Scientist: An arginine sits in a loop beside a hydrophobic patch on our target, bacterial 2-hydroxymuconate tautomerase. The binder is a helical miniprotein of 93 residues.

The target sequence: MPIIEFHLMEGRTAEQKRLLLSAVTDTVVDVLGVRPEQVRILIHNVTPEHFSMAGITAAERMASTPSSGLSGPASLKAAEKGDPQ

The starting binder: SSSEEEYRELMRIITGAGFFAVWLAQNGVPMTPESVEEARENMDFDDFVAFVAENFGYDPEDPDVRREVRLMLKAMRPAVMKQAAKAAAAAAQ

Backbone model:
């Protein structure tokens, strides 16, 4: 069973993360027919200074458009264990 | 390849179901088939796009982001409805 990894912008609450992990686990169990203990998930918190698109950091985008609230991107990461080369 | 498409679709289902569950909890929506289907059908798409985009640092006005979230909402429905049915059955025992 591969590891599922999320790279999420910093600022999610512990309860939001708990709910996300629980819901994703249940979904994987239902879709793949695996046991819950086979589902491994990691959340990587990303600071705005450590994520960029087109060479512009999320921190730089937030400083230029703070009213929109979402100017720096993060991506859903593929499962690491099953990510072949 | 078809395996890449299957993987992408699986990620849509997982991500959609996961963040929709968080959205439901934040909006006080009970985990029952009736309430979840109503929420899914009547939710403000712009609000949900903004919610998902915030978690990933995306621009919610980006047409590609909006298109992906729409695909996510469509792909996740069977999984979300199954979760709601399981939760309702567990609560009734």
């Amino acid at each position: 069973m591969p590891i599922i990894e999320f790279h999420l912008m910093e600022g999610r609450t512990a309860e939001q993360k708990r709910l996300l992990l629980s819901a994703v686990t249940d979904t994987v169990v239902d879709v793949l027919g695996v046991r819950p203990e086979q589902v491994r998930i990691l959340i990587h918190n990303v600071t705005p200074e450590h994520f960029s698109m087109a060479g512009i950091t999320a921190a730089e985008r937030m400083a230029s458009t703070p009213s929109s609230g979402l100017s720096g991107p993060a991506s859903l990461k593929a499962a690491e264990k099953g990510d072949p080369q | 390849s078809s395996s890449e498409e299957e993987y992408r679709e699986l990620m849509r289902i997982i991500t959609g179901a996961g963040f929709f569950a968080v959205w439901l909890a934040q909006n006080g929506v009970p985990m029952t088939p009736e309430s979840v289907e109503e929420a899914r059908e009547n939710m403000d798409f712009d609000d949900f796009v903004a919610f998902v985009a915030e978690n990933f640092g995306y621009d919610p006005e980006d047409p590609d982001v909006r298109r992906e979230v729409r695909l996510m909402l469509k792909a996740m429905r069977p999984a979300v409805m199954k979760q709601a049915a399981k939760a309702a059955a567990a609560a009734a025992q």

How do they meet?

Colleague: That arginine, Arg12, meets binder helix 3. Binder helix 1 covers the patch, including target Leu20, Val24 and Val28, while helix 4 reaches target Thr27 and Asp30. However plausible they sound, these structures and the binding effects I describe are computed, not measured.

Scientist: Take the starting binder as the baseline, to be replaced whenever a mutant beats it. Briefly, what does binder Ala21 to Leu do to binding?

Colleague: It is predicted to impair it severely. Ala21, in helix 1, just grazes target Ala23, and with leucine no reliable pose emerges. Probably the helices lie too close for a larger side chain.

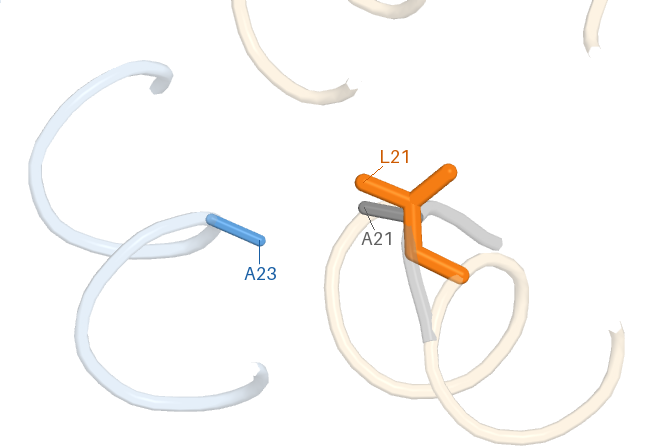
Binder Ala21 to Leu beside target Ala23, with the old side chain gray, the new one orange and target residues blue. Here and below, any dashes link polar atoms that lie close in one sampled model; the text goes by what most predictions agree on, which may be fewer bonds.

Scientist: Should the Lys86 to Arg mutant keep, gain or lose binding?

Colleague: It is expected to gain, and becomes the baseline. Both residues form a salt bridge from helix 4 to target Asp30, but arginine's broad charged group may pair better with the carboxylate. Elsewhere, binder Phe19 gains packing on target Phe6 and binder Asn55 a hydrogen bond to Arg12, while binder Tyr58 leaves target Ala74.

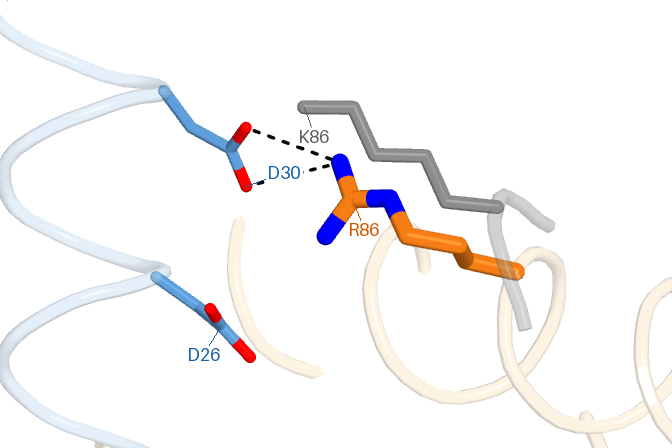
Binder Lys86 to Arg, with target Asp26 and Asp30.

Scientist: Will Glu54 to Asp let the binder engage more strongly?

Colleague: Yes, more strongly in the prediction, so it joins the baseline. This helix 3 residue keeps its salt bridge with target Arg12 and, in a shifted pose, adds a hydrogen bond from its backbone. The shorter acid may draw the helix closer.

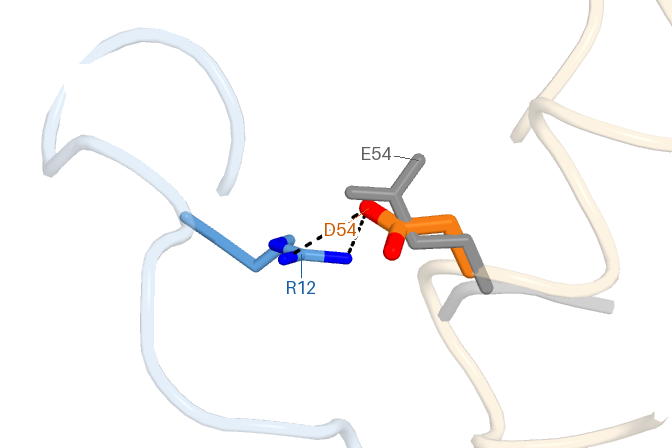
Binder Glu54 to Asp, with target Arg12.

Scientist: Good or bad for binding: Ala50 to Lys with Asp54 back to Glu?

Colleague: Very bad, as modelled. Position 50, also in helix 3, has no stable target contact either way. The pose moves, and Glu54 only brushes target Met9 and Arg12, without the salt bridge or hydrogen bond. That fits a preference for aspartate, though the lysine may share the blame.

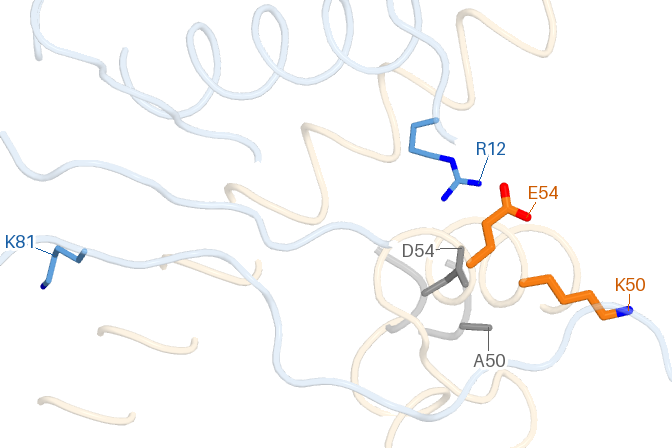
Binder Asp54 to Glu and Ala50 to Lys, with target Arg12 and Lys81.

Scientist: Does Asp46 to Leu leave binding intact?

Colleague: Yes, predicted binding is essentially untouched, and the baseline stays. Neither residue at this helix 3 position holds the target. Binder Tyr58 loses its packing against target Phe51, apparently at little cost.

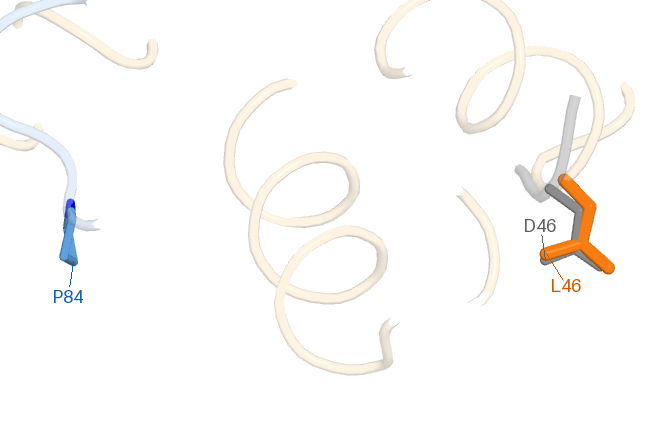
Binder Asp46 to Leu, with target Pro84.

Scientist: Is binding diminished in the Gly57 to Gln mutant?

Colleague: Yes, computed binding is diminished. This loop glycine hydrogen-bonds through its backbone to target Arg61. Glutamine instead lies against target Met9, Phe51 and Ala58, but the pose shifts, costing binder Asp54 its backbone bond and binder Phe56 and Tyr58 some packing. The loop may need glycine's flexibility.

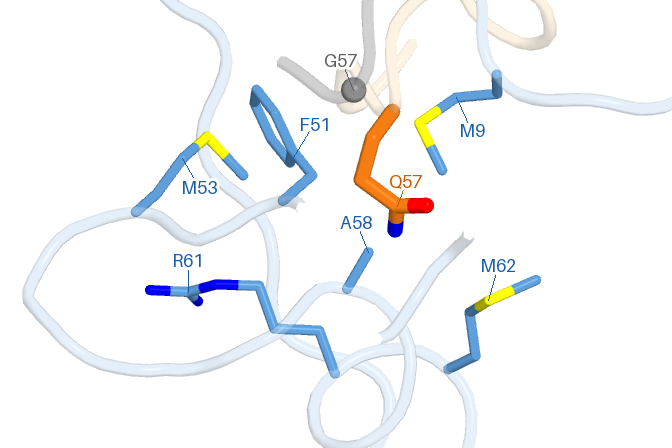
Binder Gly57 to Gln, with target Met9, Phe51, Ala58 and Arg61.

Scientist: What do Ile14 to Trp and Val22 to Leu together do to binding?

Colleague: They are predicted to impair it badly. In helix 1, Ile14 nestles against target Val24 and Val28, and Val22 against target Gln16, Leu19 and Leu20. The mutant has no dependable pose. Crowding seems likely, but either swap could be responsible.

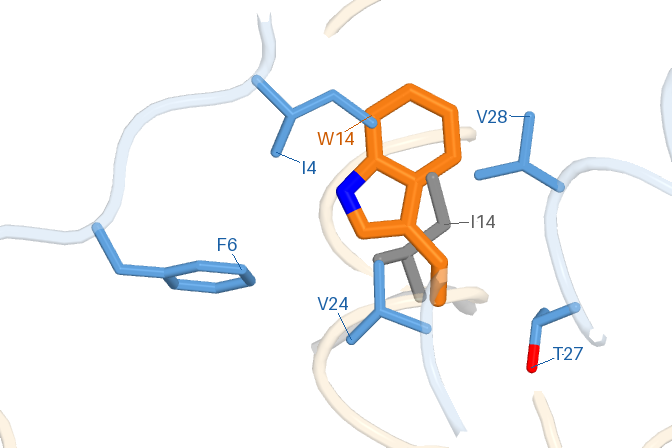
Binder Ile14 to Trp, overlaid on the baseline pose, with target Ile4, Phe6, Val24, Thr27 and Val28.

Scientist: Would Asp44 to Ile keep, gain or lose binding?

Colleague: It is expected to keep it, so the baseline stands. This loop position makes no lasting target contact with either residue, which may be why its charge matters little.

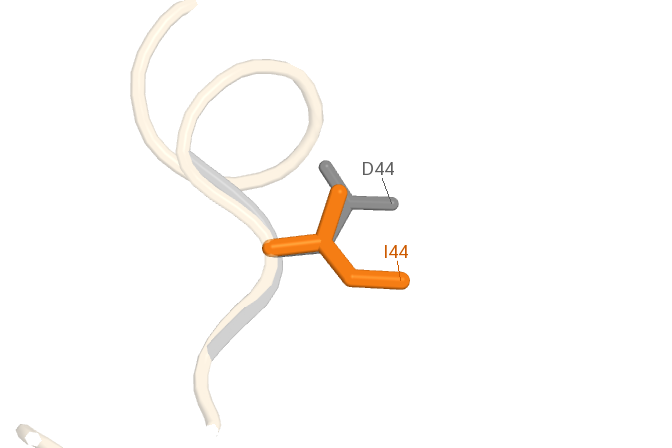
Binder Asp44 to Ile, with the baseline overlaid on the mutant's pose.

Scientist: On the present baseline, will Ala21 to Leu make the binder engage more strongly?

Colleague: No, far less strongly, as modelled. Alanine lightly touches target Leu19 and Ala23, whereas leucine only skims Ala23 in a displaced pose. The same result on two backgrounds suggests there is little room here.

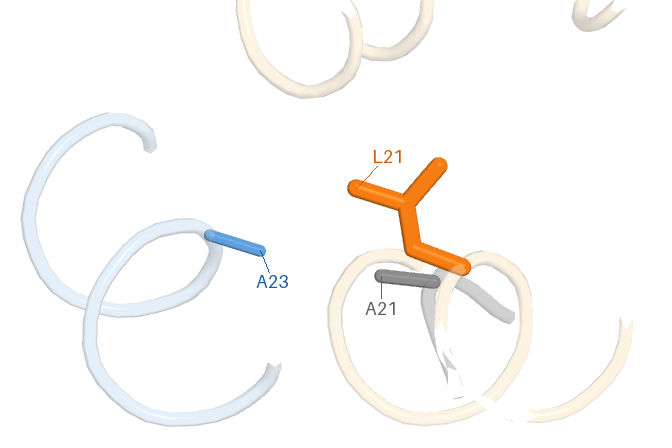
Binder Ala21 to Leu in the mutant's pose, with target Ala23.

Scientist: Good or bad: Asp44 to Leu with Lys82 to His?

Colleague: Neither, by the prediction, and the pair is not kept. The pose shifts, loop residue Leu44 rests on target Ala79, and His82 in helix 4 only grazes target Asp30, where lysine packs. A gain may offset a loss, or both may be unimportant.

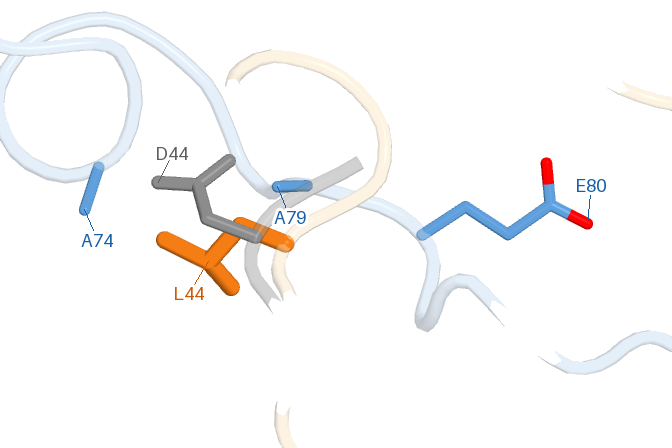
Binder Asp44 to Leu in the mutant's pose, with target Ala74, Ala79 and Glu80.

Scientist: Does binding stay intact with Ala25 to Ile?

Colleague: No, predicted binding suffers greatly. This helix 1 alanine scarcely reaches target Leu19. Isoleucine packs against it, but the binder shifts. The added bulk may wedge the helices apart, so a new contact need not be a benefit.

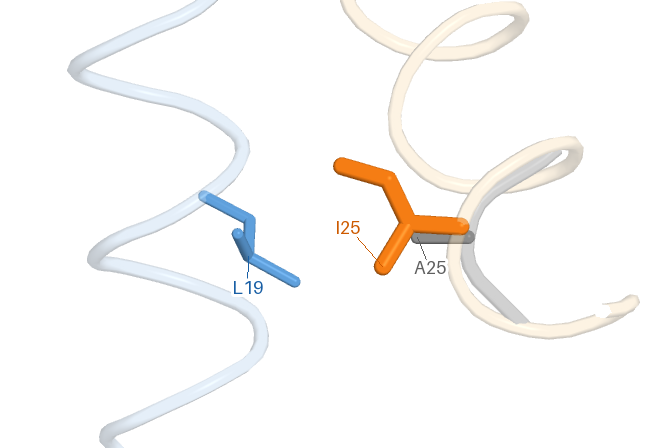
Binder Ala25 to Ile in the mutant's pose, with target Leu19.

Scientist: Is binding diminished by Asn55 to Tyr with Arg86 to Leu?

Colleague: Yes, sharply, in the prediction. Asn55 in helix 3 hydrogen-bonds to target Arg12 and pairs backbone to backbone with target Met9, while Arg86 bridges to target Asp30. The mutant cannot be placed reliably. Leucine cannot form that bridge and tyrosine may not fit, but their effects are inseparable here.

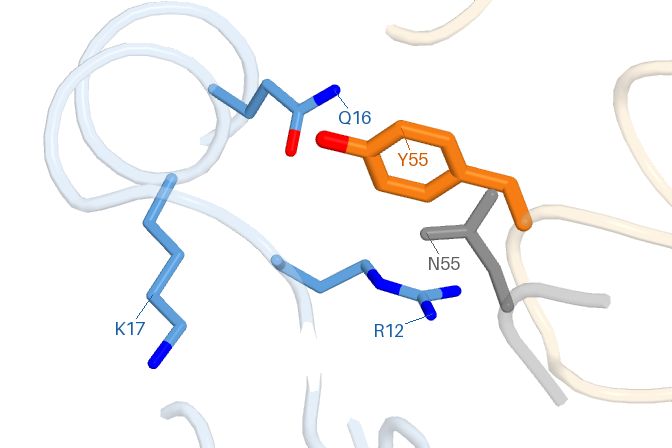
Binder Asn55 to Tyr, overlaid on the baseline pose, with target Arg12, Gln16 and Lys17.

Scientist: Briefly, binder Ala79 to Thr and binding?

Colleague: No real effect is predicted, so alanine stays. In helix 4, threonine turns a glancing contact with target Thr27 into packing. As the pose adjusts, target Asp30 gains a hydrogen bond from binder Gln83 and loses packing from Lys82, perhaps an even trade.

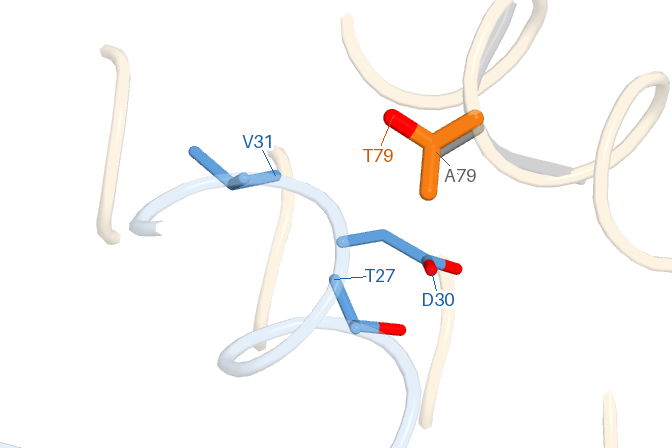
Binder Ala79 to Thr in the mutant's pose, with target Thr27, Asp30 and Val31.

Scientist: Is Gly18 to Glu likely to keep, gain or lose binding?

Colleague: It is expected to lose a great deal. Gly18 in helix 1 lightly meets target Leu20, Ala23 and Val24, and glutamate leaves no credible pose. It probably forces both bulk and charge into a tight, nonpolar spot.

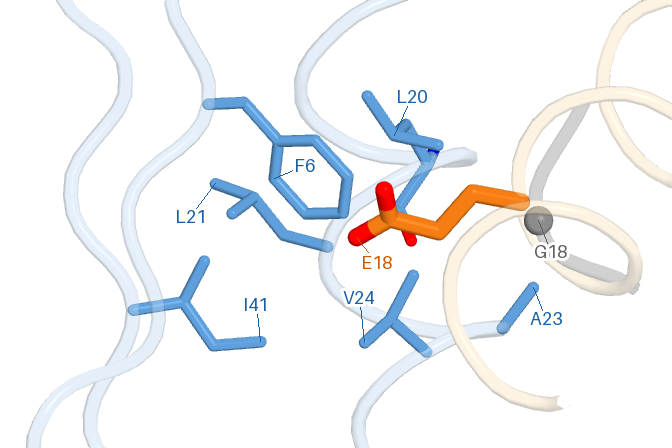
Binder Gly18 to Glu, overlaid on the baseline pose, with target Phe6, Leu20, Ala23 and Val24.

Scientist: Will Phe56 to His let the binder hold on more strongly?

Colleague: No, less strongly, as computed. Phe56 in helix 3 packs against Phe6 and Leu8 of a target strand. Histidine only brushes target His7, Leu8, Met9 and Phe51, although the shifted pose brings binder Ile14 onto target Thr27. A smaller, more polar ring presumably covers this hydrophobic surface less well.

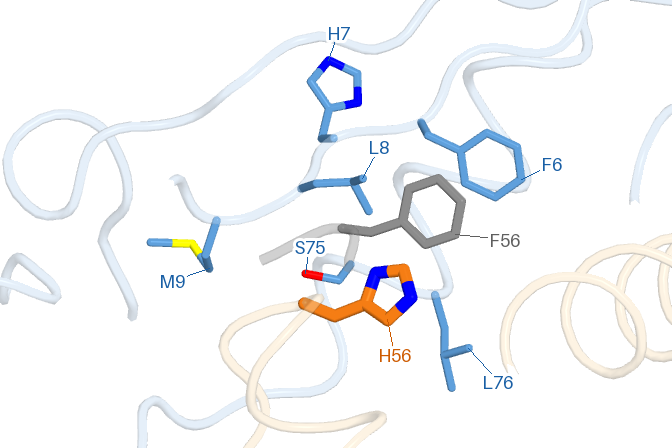
Binder Phe56 to His, with target Phe6, His7, Leu8 and Met9.

Scientist: Good or bad for binding: Ser2 to Asn with Gln83 to Arg?

Colleague: Good, by the prediction, and both enter the baseline. Gln83 in helix 4 hydrogen-bonds to target Thr27 and the backbone of Ala23. Arginine instead lies along target Ala23 and Asp26, forming a salt bridge with the latter. Position 2, in helix 1, has no steady contact either way, so the bridge is the likelier cause, though no mutant isolates it.

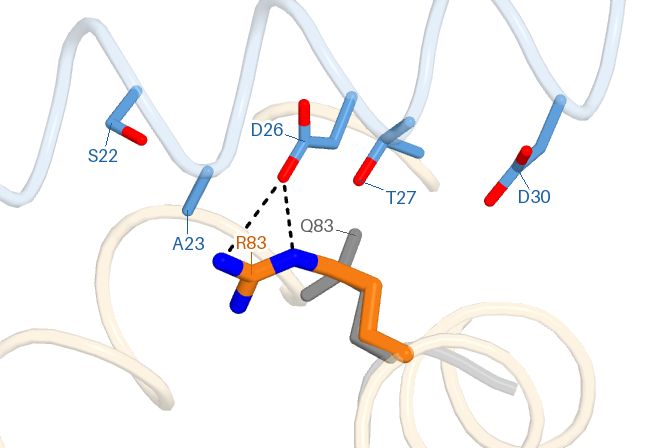
Binder Gln83 to Arg, with target Ser22, Ala23, Asp26, Thr27 and Asp30.

Scientist: Do Ile14 to Lys and Thr15 to Leu leave binding intact?

Colleague: No, modelled binding is heavily impaired. In helix 1, Ile14 sits among target Ile4, Val24, Thr27 and Val28, while Thr15 grazes target Phe6. No trustworthy pose remains. Burying lysine's charge could explain that, but the leucine may contribute.

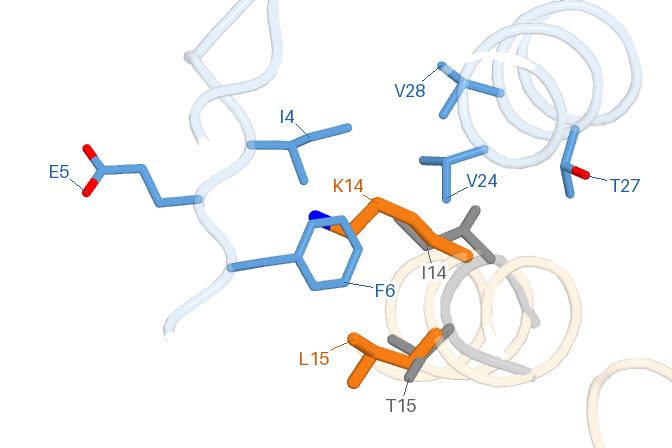
Binder Ile14 to Lys and Thr15 to Leu, overlaid on the baseline pose, with target Ile4, Phe6, Val24 and Val28.

Scientist: Is binding diminished in the Ile13 to His mutant?

Colleague: Yes, it is predicted to fall. This helix 1 isoleucine only skims target Thr27 and Val31, while histidine packs against both. The shifted pose also adds hydrogen bonds from binder Gln26 to target Gln16 and binder Arg83 to target Ser22. These contacts don't explain the loss.

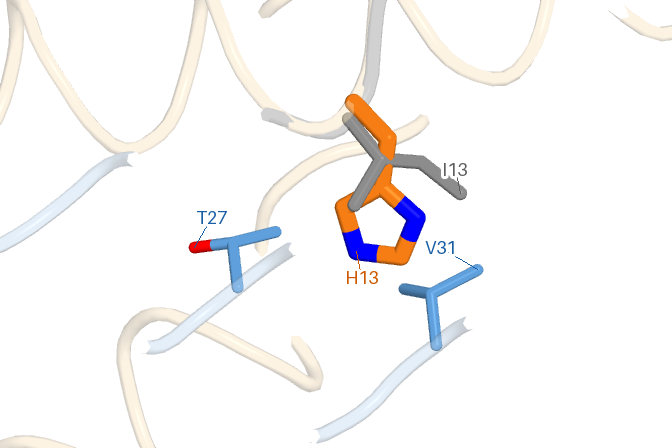
Binder Ile13 to His, with target Thr27 and Val31.

Scientist: And what does Gly18 to Asp do to binding?

Colleague: It is predicted to impair it severely. Where glycine fits against target Leu20, Ala23 and Val24, aspartate gives no convincing pose. Even the shorter acid seems too large or too polar.

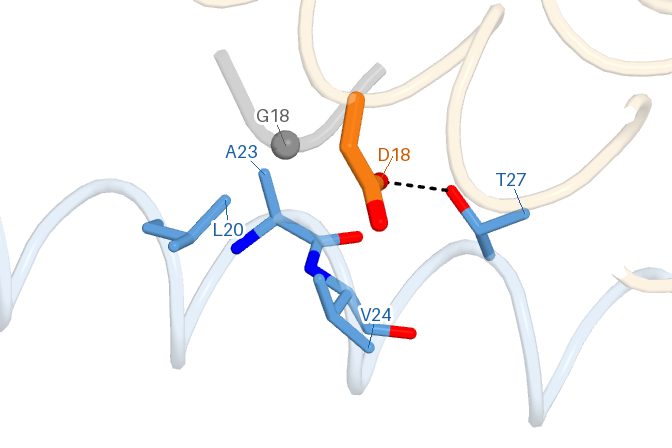
Binder Gly18 to Asp, overlaid on the baseline pose, with target Leu20, Ala23, Val24 and Thr27.

Scientist: Which design ranks best overall?

Colleague: The one carrying Ser2 to Asn, Glu54 to Asp, Gln83 to Arg and Lys86 to Arg. It is predicted to bind far better than the start, with a confidently modelled interface.

Its sequence: SNSEEEYRELMRIITGAGFFAVWLAQNGVPMTPESVEEARENMDFDDFVAFVADNFGYDPEDPDVRREVRLMLKAMRPAVMKRAARAAAAAAQ

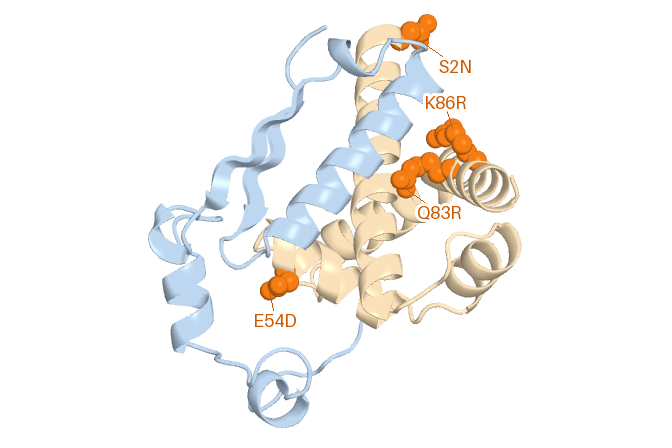
The final complex, with the target pale blue, the binder pale orange and side chains that differ from the start as orange spheres.

Scientist: So what does this target want from a binder?

Colleague: The predictions favor a close hydrophobic fit along binder helix 1, with Leu10, Ile14, Ala17, Phe19 and Val22 covering the target's helix and neighboring strand. Between them they favor very small residues: Gly18, Ala21 and Ala25.

Around target Arg12, they favor binder Asp54 over glutamate, alongside the hydrogen-bonding Asn55. Next come a nonpolar ring at 56 for target Leu8, glycine at 57, and Tyr58 against target Phe51 and Met53. On helix 4, they favor arginines at 83 and 86 facing target Asp26 and Asp30.

Binder positions 44, 46, 79 and 82 tolerate the swaps tried. The changes to avoid, on these predictions, are bulk at 21 or 25, acids at 18, histidine at 13 or 56, and glutamine at 57. Tryptophan or lysine at 14, tyrosine at 55 and leucine at 86 also look unfavorable, though each appears only alongside another swap.